User: The target is an aminoglycoside phosphotransferase domain-containing protein from Hyphomicrobiales.

Target sequence: MELLEGGRTGQIWRNGDAVIRPSGAWTPTVHRFLRHLRSRGFLAAPEAIEITGEGREVVSYVAGRVCEDLGDPIAGSERMLLSAARLLRDFHSASEGFLELDGEARTWMLAPREPREIVCHGDFAPYNIAASDGEATGIIDFDTAHPAPRLWDLAYAVYRWAPLSDPTNPSVAFGLDEQLRRAKIFCAAYGATEEERRDLPEMICRRLQALVDFMLASAAAGDETFAEDVDAGDARLYLNDIDYIGMHRNRLVEILS

Starting minibinder: MDFNEKAANLSESQLEFFGEYLVRLYDRIISSDDPEFVEEGWESFEELSEIFEAASENYLKKQ

Structure prediction before any mutation:
Amino acid sequence: MELLEGGRTGQIWRNGDAVIRPSGAWTPTVHRFLRHLRSRGFLAAPEAIEITGEGREVVSYVAGRVCEDLGDPIAGSERMLLSAARLLRDFHSASEGFLELDGEARTWMLAPREPREIVCHGDFAPYNIAASDGEATGIIDFDTAHPAPRLWDLAYAVYRWAPLSDPTNPSVAFGLDEQLRRAKIFCAAYGATEEERRDLPEMICRRLQALVDFMLASAAAGDETFAEDVDAGDARLYLNDIDYIGMHRNRLVEILS
Amino acid sequence: MDFNEKAANLSESQLEFFGEYLVRLYDRIISSDDPEFVEEGWESFEELSEIFEAASENYLKKQ
């Protein structure tokens, strides 16, 4: 058994083709969703194996190297960007139908949002994407999956994959011109509709605001992990990026049109 | 869950940030011409304001 990561809520272990990680109240719902994805022929997500009685879950290992950040030349490549966008598109297609199934009560970590078109990933960022041969081939960590419009998930993905973050932060890989080009390319490879592209800039800001709302409410409810994230300045970074996106809204609207 | 009865012990700096966020949210709501955002925004603002008040009261009790 091998330690993969000392995670926020516990440790993540690998044992052969299985991964053992912390579970939550949402885990039974997420496992049913993972089985649905597989039944639709989407094999790029973990397979649900079991939920143990000791606050852990077991899922299959998703092959490949996780894309840590876009500063890495492979993770930051155009090939990776295009493959990630197509993977999101394929995932969204496979997500269809789950919400129409009769079944047990559903519990999600993040509150569903109207309209509930599909189950979104909720955190489609480089650190949740496994790559092989320079392409995105797998999605991991479905803890934040929740019902929402496709545009909600696309908004967070574009935010993280462009990224649409203030490049005065030295951890941000690309300047504005390249960020805008990457947002356009991502949307095109995803197959975003004209309506989705028109609505995306405001949806990104709404998505980031909802994240800050959730972080603050969770910290105030006693969640030590989210309290630490607030102390680390993560919520302020999202607010700064809302301002950054607003400052450049006209260019973003134009390039996505 | 009754959030007021379980309000955490937020630090002074966390409360200052929370209050700053509420001001920003208010300003975004009154500046918006998007009725869906405005409706959602006021619901969020009301909920978060209640949370903020409870957490602030809890902090002051412990001073």
């Amino acid at each position: 058994m091998e330690l993969l990561e000392g995670g926020r809520t516990g440790q993540i272990w690998r044992n052969g083709d299985a991964v053992i990680r912390p579970s939550g109240a949402w885990t039974p719902t997420v496992h049913r969703f993972l089985r649905h994805l597989r039944s639709r022929g989407f094999l790029a997500a973990p397979e649900a194996i079991e939920i143990t009685g000791e606050g852990r879950e077991v899922v299959s290992y998703v092959a490949g190297r996780v894309c840590e950040d876009l500063g890495d030349p492979i993770a930051g490549s155009e090939r990776m960007l295009l493959s990630a966008a197509r993977l999101l598109r394929d995932f969204h297609s496979a997500s269809e139908g789950f919400l129409e199934l009769d079944g047990e009560a559903r519990t999600w970590m993040l509150a569903p949002r109207e309209p509930r078109e599909i189950v979104c990933h909720g955190d489609f960022a480089p650190y949740n994407i496994a790559a092989s041969d320079g392409e995105a081939t797998g999605i991991i960590d479905f803890d934040t999956a929740h019902p929402a419009p496709r545009l909600w998930d696309l908004a967070y993905a574009v935010y993280r994959w462009a990224p649409l973050s203030d490049p005065t932060n030295p951890s941000v890989a690309f300047g504005l011109d390249e960020q805008l080009r990457r947002a356009k390319i991502f949307c095109a490879a995803y197959g975003a509709t004209e309506e989705e592209r028109r609505d995306l800039p405001e949806m990104i800001c709404r998505r980031l605001q909802a994240l800050v709302d959730f972080m603050l409410a969770s910290a105030a409810a006693g969640d030590e992990t989210f309290a630490e994230d607030v102390d680390a300045g993560d919520a302020r970074l999202y607010l700064n990026d809302i301002d950054y996106i607003g400052m450049h809204r006209n260019r973003l609207v134009e390039i996505l049109s | 869950m009754d959030f007021n009865e379980k309000a955490a012990n937020l630090s002074e700096s966390q409360l200052e940030f929370f209050g700053e966020y509420l001001v920003r949210l208010y300003d975004r709501i009154i500046s918006s011409d998007d009725p869906e955002f405005v409706e959602e925004g006021w619901e969020s603002f009301e909920e978060l304001s209640e949370i903020f008040e409870a957490a602030s009261e809890n902090y002051l009790k412990k001073q």

Expert: All structures and outcomes here are computed predictions, judged at the binding interface, rather than measurements.

User: What does K6I+L48D do to the starting binder?

Expert: Binder Lys6 grazes the target's Ala220 and Ala221, and Leu48 rests against its Asp213. Predicted binding is much weaker, so the start remains the baseline. Ile6 grazes the same alanines, but Asp48 puts a negative charge beside Asp213, and that repulsion is the likely problem.

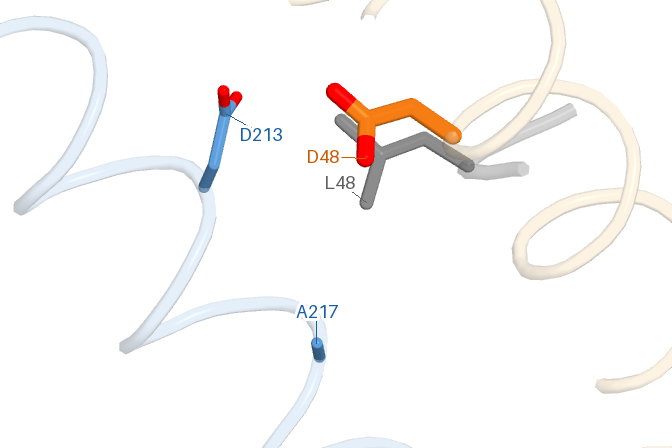
L48D near target Asp213 and Ala217, with the old side chain gray, the new one orange and target residues blue. The close-ups each come from a single predicted structure, whose polar contacts are dashed; some don't hold up in repeat predictions, and the text doesn't count them.

User: What about R24F+R28M?

Expert: Binder Arg24 touches target Leu239, hydrogen-bonds to its backbone and forms a salt bridge with Asp243, while Arg28 hydrogen-bonds to target Gln209. The mutant is far less likely to bind, by the model. It has no reliable placement, perhaps because both arginines' polar links vanish together.

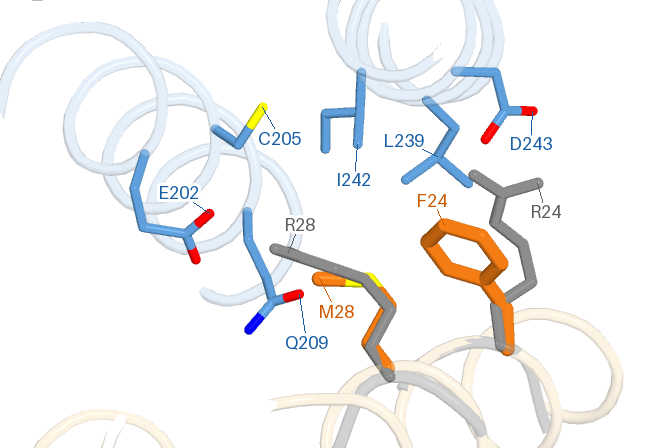
R24F+R28M overlaid on the baseline pose, near target Gln209, Leu239 and Asp243.

User: And L10F+F17L?

Expert: Binder Leu10, in a loop, touches target Ala220. Phe17, on the first helix, sits among target Leu216, Ala235, Arg236 and Leu239. Predicted binding is much weaker. The new contacts are uncertain, but leucine may underfill the ring's site, or phenylalanine may crowd the loop.

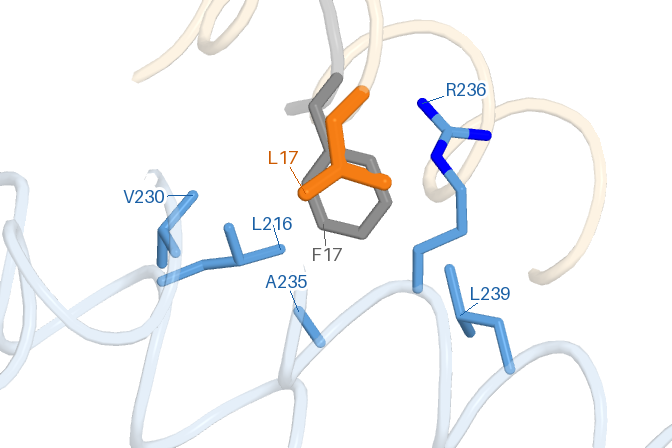
F17L among target Leu216, Ala235, Arg236 and Leu239.

User: How does S13G+F37Y fare?

Expert: Binder Ser13 brushes target Asp231, and Phe37, on the second helix, lies against target Arg206 and Gln209. Predicted binding is stronger, and this mutant becomes the baseline. Gly13 makes no lasting contact, while Tyr37 keeps the ring's packing and adds a hydrogen bond to Gln209. That bond plausibly helps, though neither swap is tested alone.

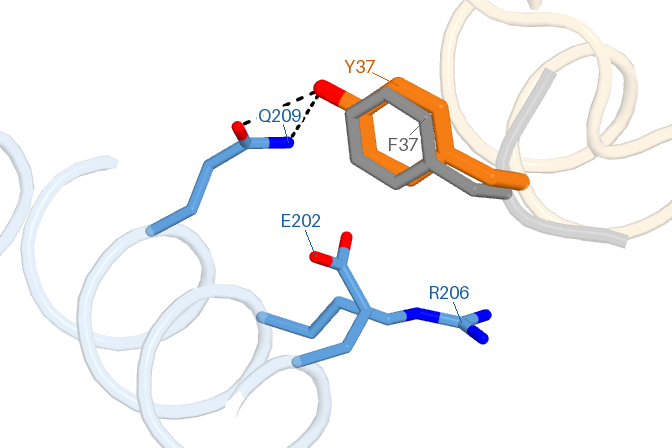
F37Y beside target Glu202, Arg206 and Gln209.

User: What happens with A8M+E20L?

Expert: Binder Ala8 shares a backbone hydrogen bond with target Ala220, and Glu20 forms a salt bridge with target Arg236. By the model, this mutant is far less likely to bind. Met8 keeps the backbone bond, but Leu20 makes no steady contact, suggesting that the lost charge pair matters.

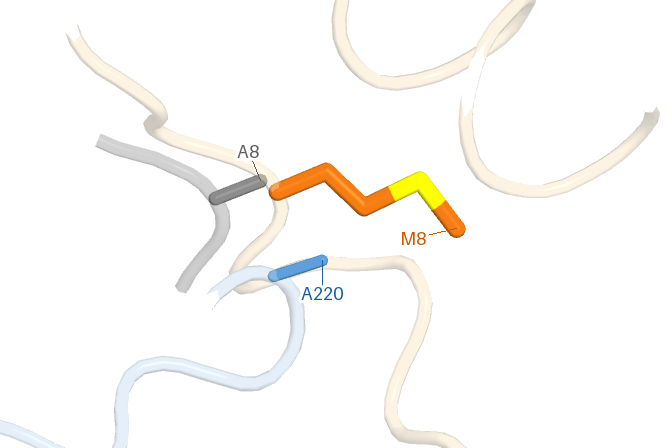
A8M next to target Ala220.

User: And A7L+F18E?

Expert: Binder Ala7 touches target Ala221, and Phe18 leans on target Leu216. Predicted binding is much weaker, and no dependable pose emerges. A carboxylate probably suits that hydrophobic leucine poorly, though the larger Leu7 could contribute.

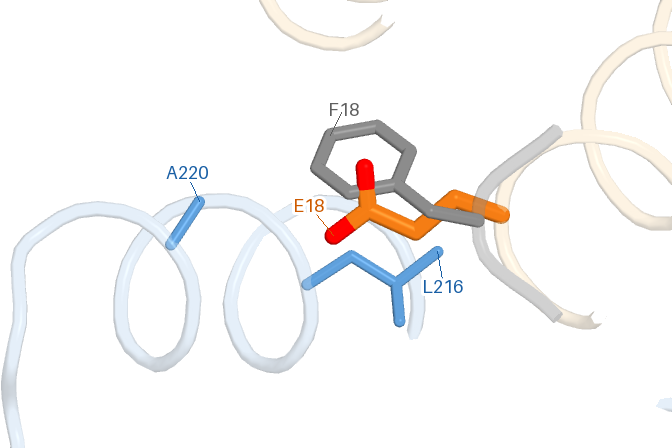
F18E near target Leu216 and Ala220.

User: What does A8L+L10A do?

Expert: Binder Ala8 has its backbone bond to target Ala220, while Leu10 covers target Ala219 and Ala220. The mutant is much less likely to bind, by the model. Neither new residue holds a contact. Alanine is probably too short to replace Leu10, and the loop may shift enough to break the backbone bond.

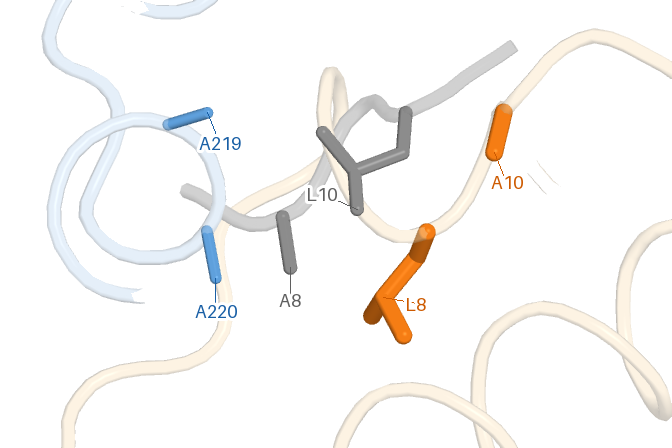
A8L+L10A beside target Ala219 and Ala220.

User: How about Y21H+R24N?

Expert: Binder Tyr21 lies across target Val212, Asp213, Leu216 and Leu239, hydrogen-bonding to Asp213. Arg24 touches target Leu239 and pairs with Asp243. Predicted binding is far weaker. His21 keeps the hydrogen bond and the packing against Val212 and Leu216, but loses Leu239, and Asn24 loses steady contact altogether. The shorter side chains seem to leave Leu239 poorly covered.

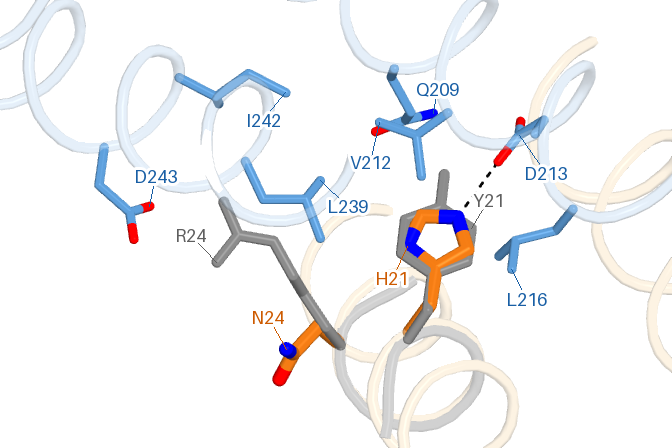
Y21H+R24N with target Val212, Asp213, Leu216, Leu239 and Asp243.

User: What comes of A7V+R24F?

Expert: Binder Ala7 touches target Ala221, and Arg24 meets target Leu239 and Asp243. This mutant is more likely to bind, by the model, and becomes the baseline. Val7 only skims target Ala220, while Phe24 covers target Leu239 and Ile242. Elsewhere, binder Phe17 reaches target Val212, Tyr21 bonds to the backbone of target Gln209, and Arg28 pairs with target Glu202.

Hydrophobic packing may repay the lost salt bridge, though the swaps share the credit. The contrast with R24F+R28M hints that keeping Arg28 matters.

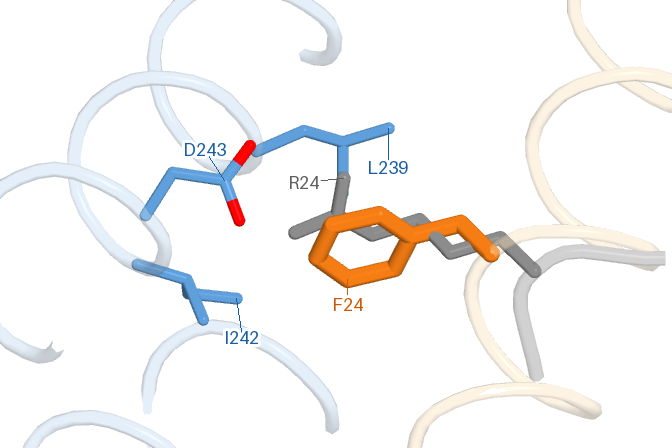
R24F beside target Leu239, Ile242 and Asp243.

User: And L10R+Y21K?

Expert: Binder Leu10 covers target Ala219 and Ala220. Tyr21 hydrogen-bonds to target Gln209 and Asp213 amid Val212, Leu216 and Leu239. Predicted binding is much weaker, and the binder's position is uncertain. Both swaps bring charges to largely nonpolar surfaces, where shedding water is probably costly.

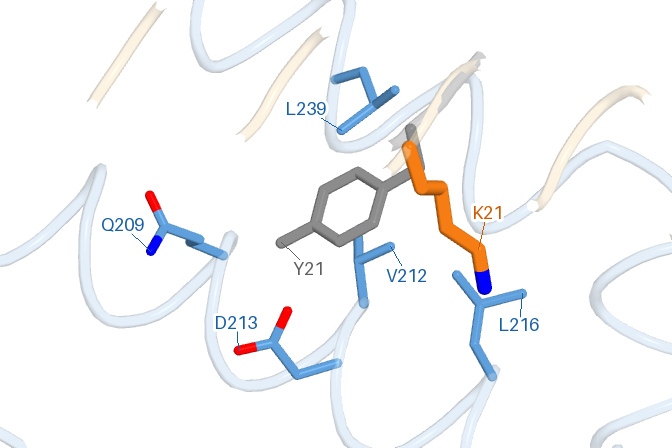
Y21K overlaid on the baseline pose, near target Val212, Asp213, Leu216 and Leu239.

User: What about D33S+S44T?

Expert: Binder Asp33 has no stable target contact, and Ser44 only just reaches target Asp213. By the model, the mutant is far less likely to bind. It cannot be placed reliably, and the old contacts do not explain why.

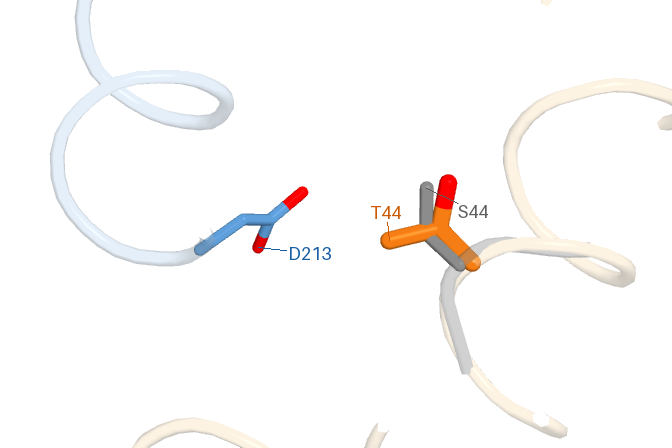
S44T overlaid on the baseline pose, near target Asp213.

User: How does A8G+Q14V do?

Expert: Binder Ala8 both touches and bonds to target Ala220. Gln14 rests on target Asp231, hydrogen-bonding to it and to the backbone of Ala227. Predicted binding is about the same, so the baseline stays. Gly8 retains the backbone bond, and Val14 lies against target Val230 and Asp231. Binder Ser11 now bonds to Asp231 and Phe17 reaches Val230, which may offset glutamine's lost bonds.

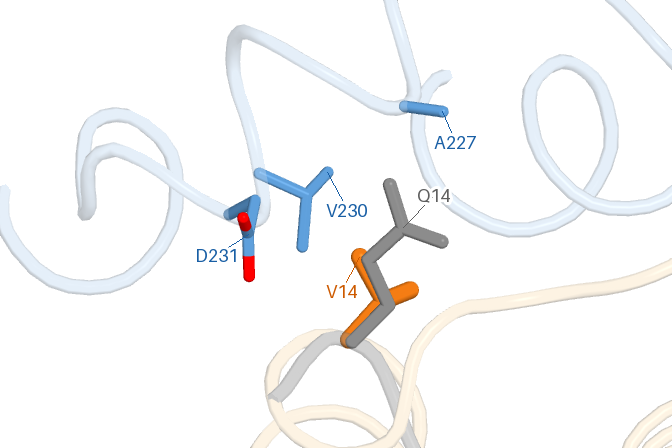
Q14V near target Ala227, Val230 and Asp231.

User: And F17K+Y21D?

Expert: Both binder rings contact target Val212, Leu216 and Leu239, and Tyr21 adds its hydrogen bonds. Predicted binding is far weaker. No trustworthy pose emerges, probably because charged side chains cannot replace aromatic packing on this hydrophobic patch.

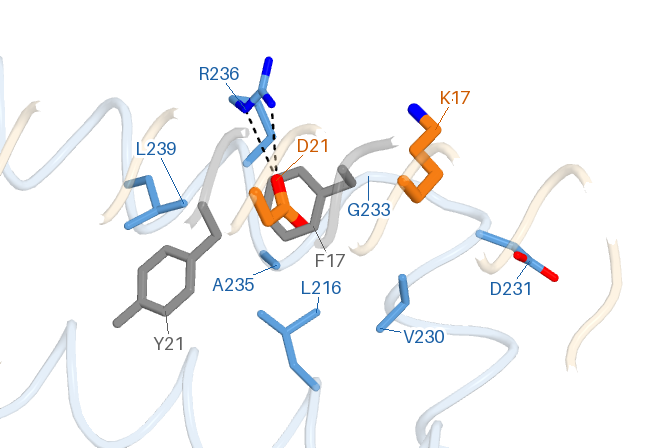
F17K+Y21D with target Leu216, Ala235, Arg236 and Leu239.

User: What does A8G+Q14T give?

Expert: Binder Ala8 again starts against target Ala220, and Gln14 bonded to target Ala227 and Asp231. The mutant is about as likely to bind, by the model, and is not kept. Gly8 preserves the backbone bond. Thr14 touches target Val230, and both it and binder Ser11 hydrogen-bond to Asp231, apparently an even trade.

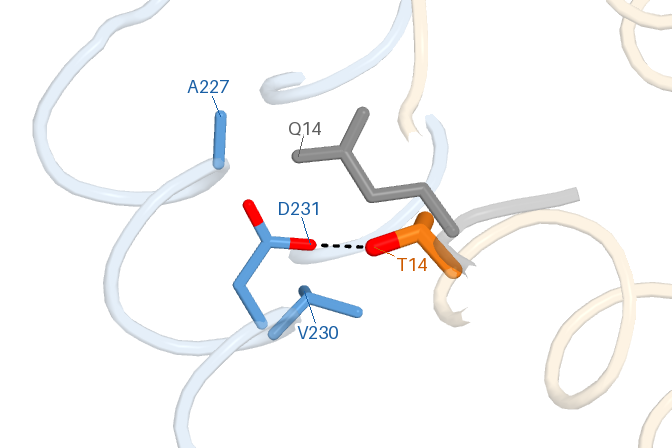
Q14T near target Ala227, Val230 and Asp231.

User: And Q14T+K61E?

Expert: Binder Gln14 has those same bonds, while Lys61, on the second helix, has no regular target partner. Predicted binding is essentially unchanged, and the baseline holds. Thr14 and Ser11 repeat their contacts with the target. Glu61 stays unengaged, which may be why reversing its charge is tolerated.

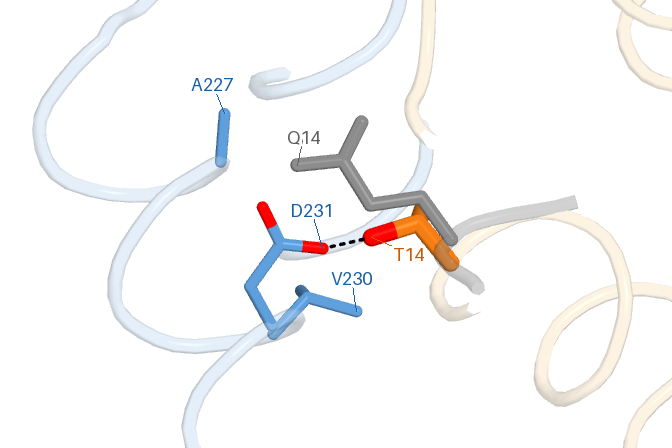
Q14T beside target Ala227, Val230 and Asp231.

User: How about G19A+S44T?

Expert: Binder Gly19 makes no steady contact, and Ser44 grazes target Asp213. Predicted binding stays level, so neither swap is kept. Ala19 remains uninvolved and Thr44 settles against Asp213. Meanwhile target Arg206 loses its salt bridge with binder Glu40 and has the like-charged binder Arg28 nearby, possibly cancelling any gain. Threonine is tolerated here, so the D33S+S44T result may stem from D33S or from that combination.

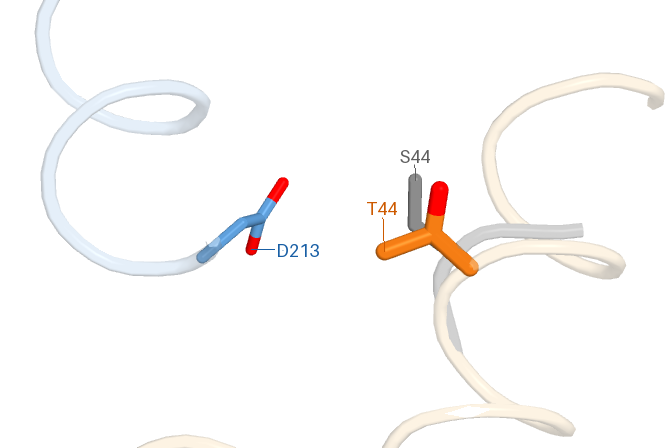
S44T next to target Asp213.

User: What happens with Q14E+F24R?

Expert: Binder Gln14 bonds to target Ala227 and Asp231, and Phe24 covers target Leu239 and Ile242. Predicted binding is weaker. Glu14 touches target Val230 and Asp231, bringing like charges together. Arg24 recovers its links to Leu239 and Asp243, but neither it nor binder Arg28 packs against Ile242. Repulsion and lost packing may both contribute.

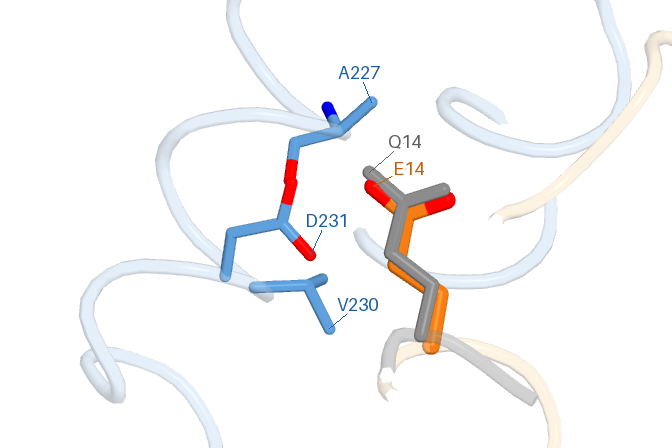
Q14E near target Ala227, Val230 and Asp231.

User: Which design is best overall?

Expert: It is the baseline carrying A7V+S13G+R24F+F37Y, with a confidently modelled interface and much stronger predicted binding than the start.

Final sequence: MDFNEKVANLSEGQLEFFGEYLVFLYDRIISSDDPEYVEEGWESFEELSEIFEAASENYLKKQ

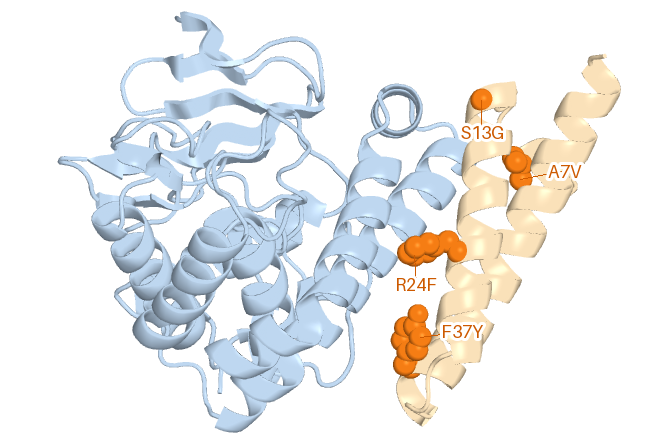
The whole final complex, with the target pale blue, the binder pale orange and side chains that differ from the start as orange spheres.

User: What does this target want from a binder?

Expert: The predictions favor an aromatic face on the binder's first helix, with Phe17, Phe18, Tyr21 and Phe24 covering target Val212, Leu216, Leu239 and Ile242. In the preceding loop, they favor a leucine at position 10 against target Ala219 and Ala220, and an intact backbone bond from position 8.

Around that core, they favor matched polar partners: binder Glu20 with target Arg236, Arg28 with target Glu202 and Gln209, Tyr37 with target Gln209, and Glu40 with target Arg113 and Arg206. Binder position 14 accepts glutamine, threonine or valine.

They disfavor charging or shrinking the hydrophobic core, and placing acids at binder positions 14 and 48, opposite target Asp231 and Asp213. Because the swaps come in pairs, these preferences for single positions remain inferences.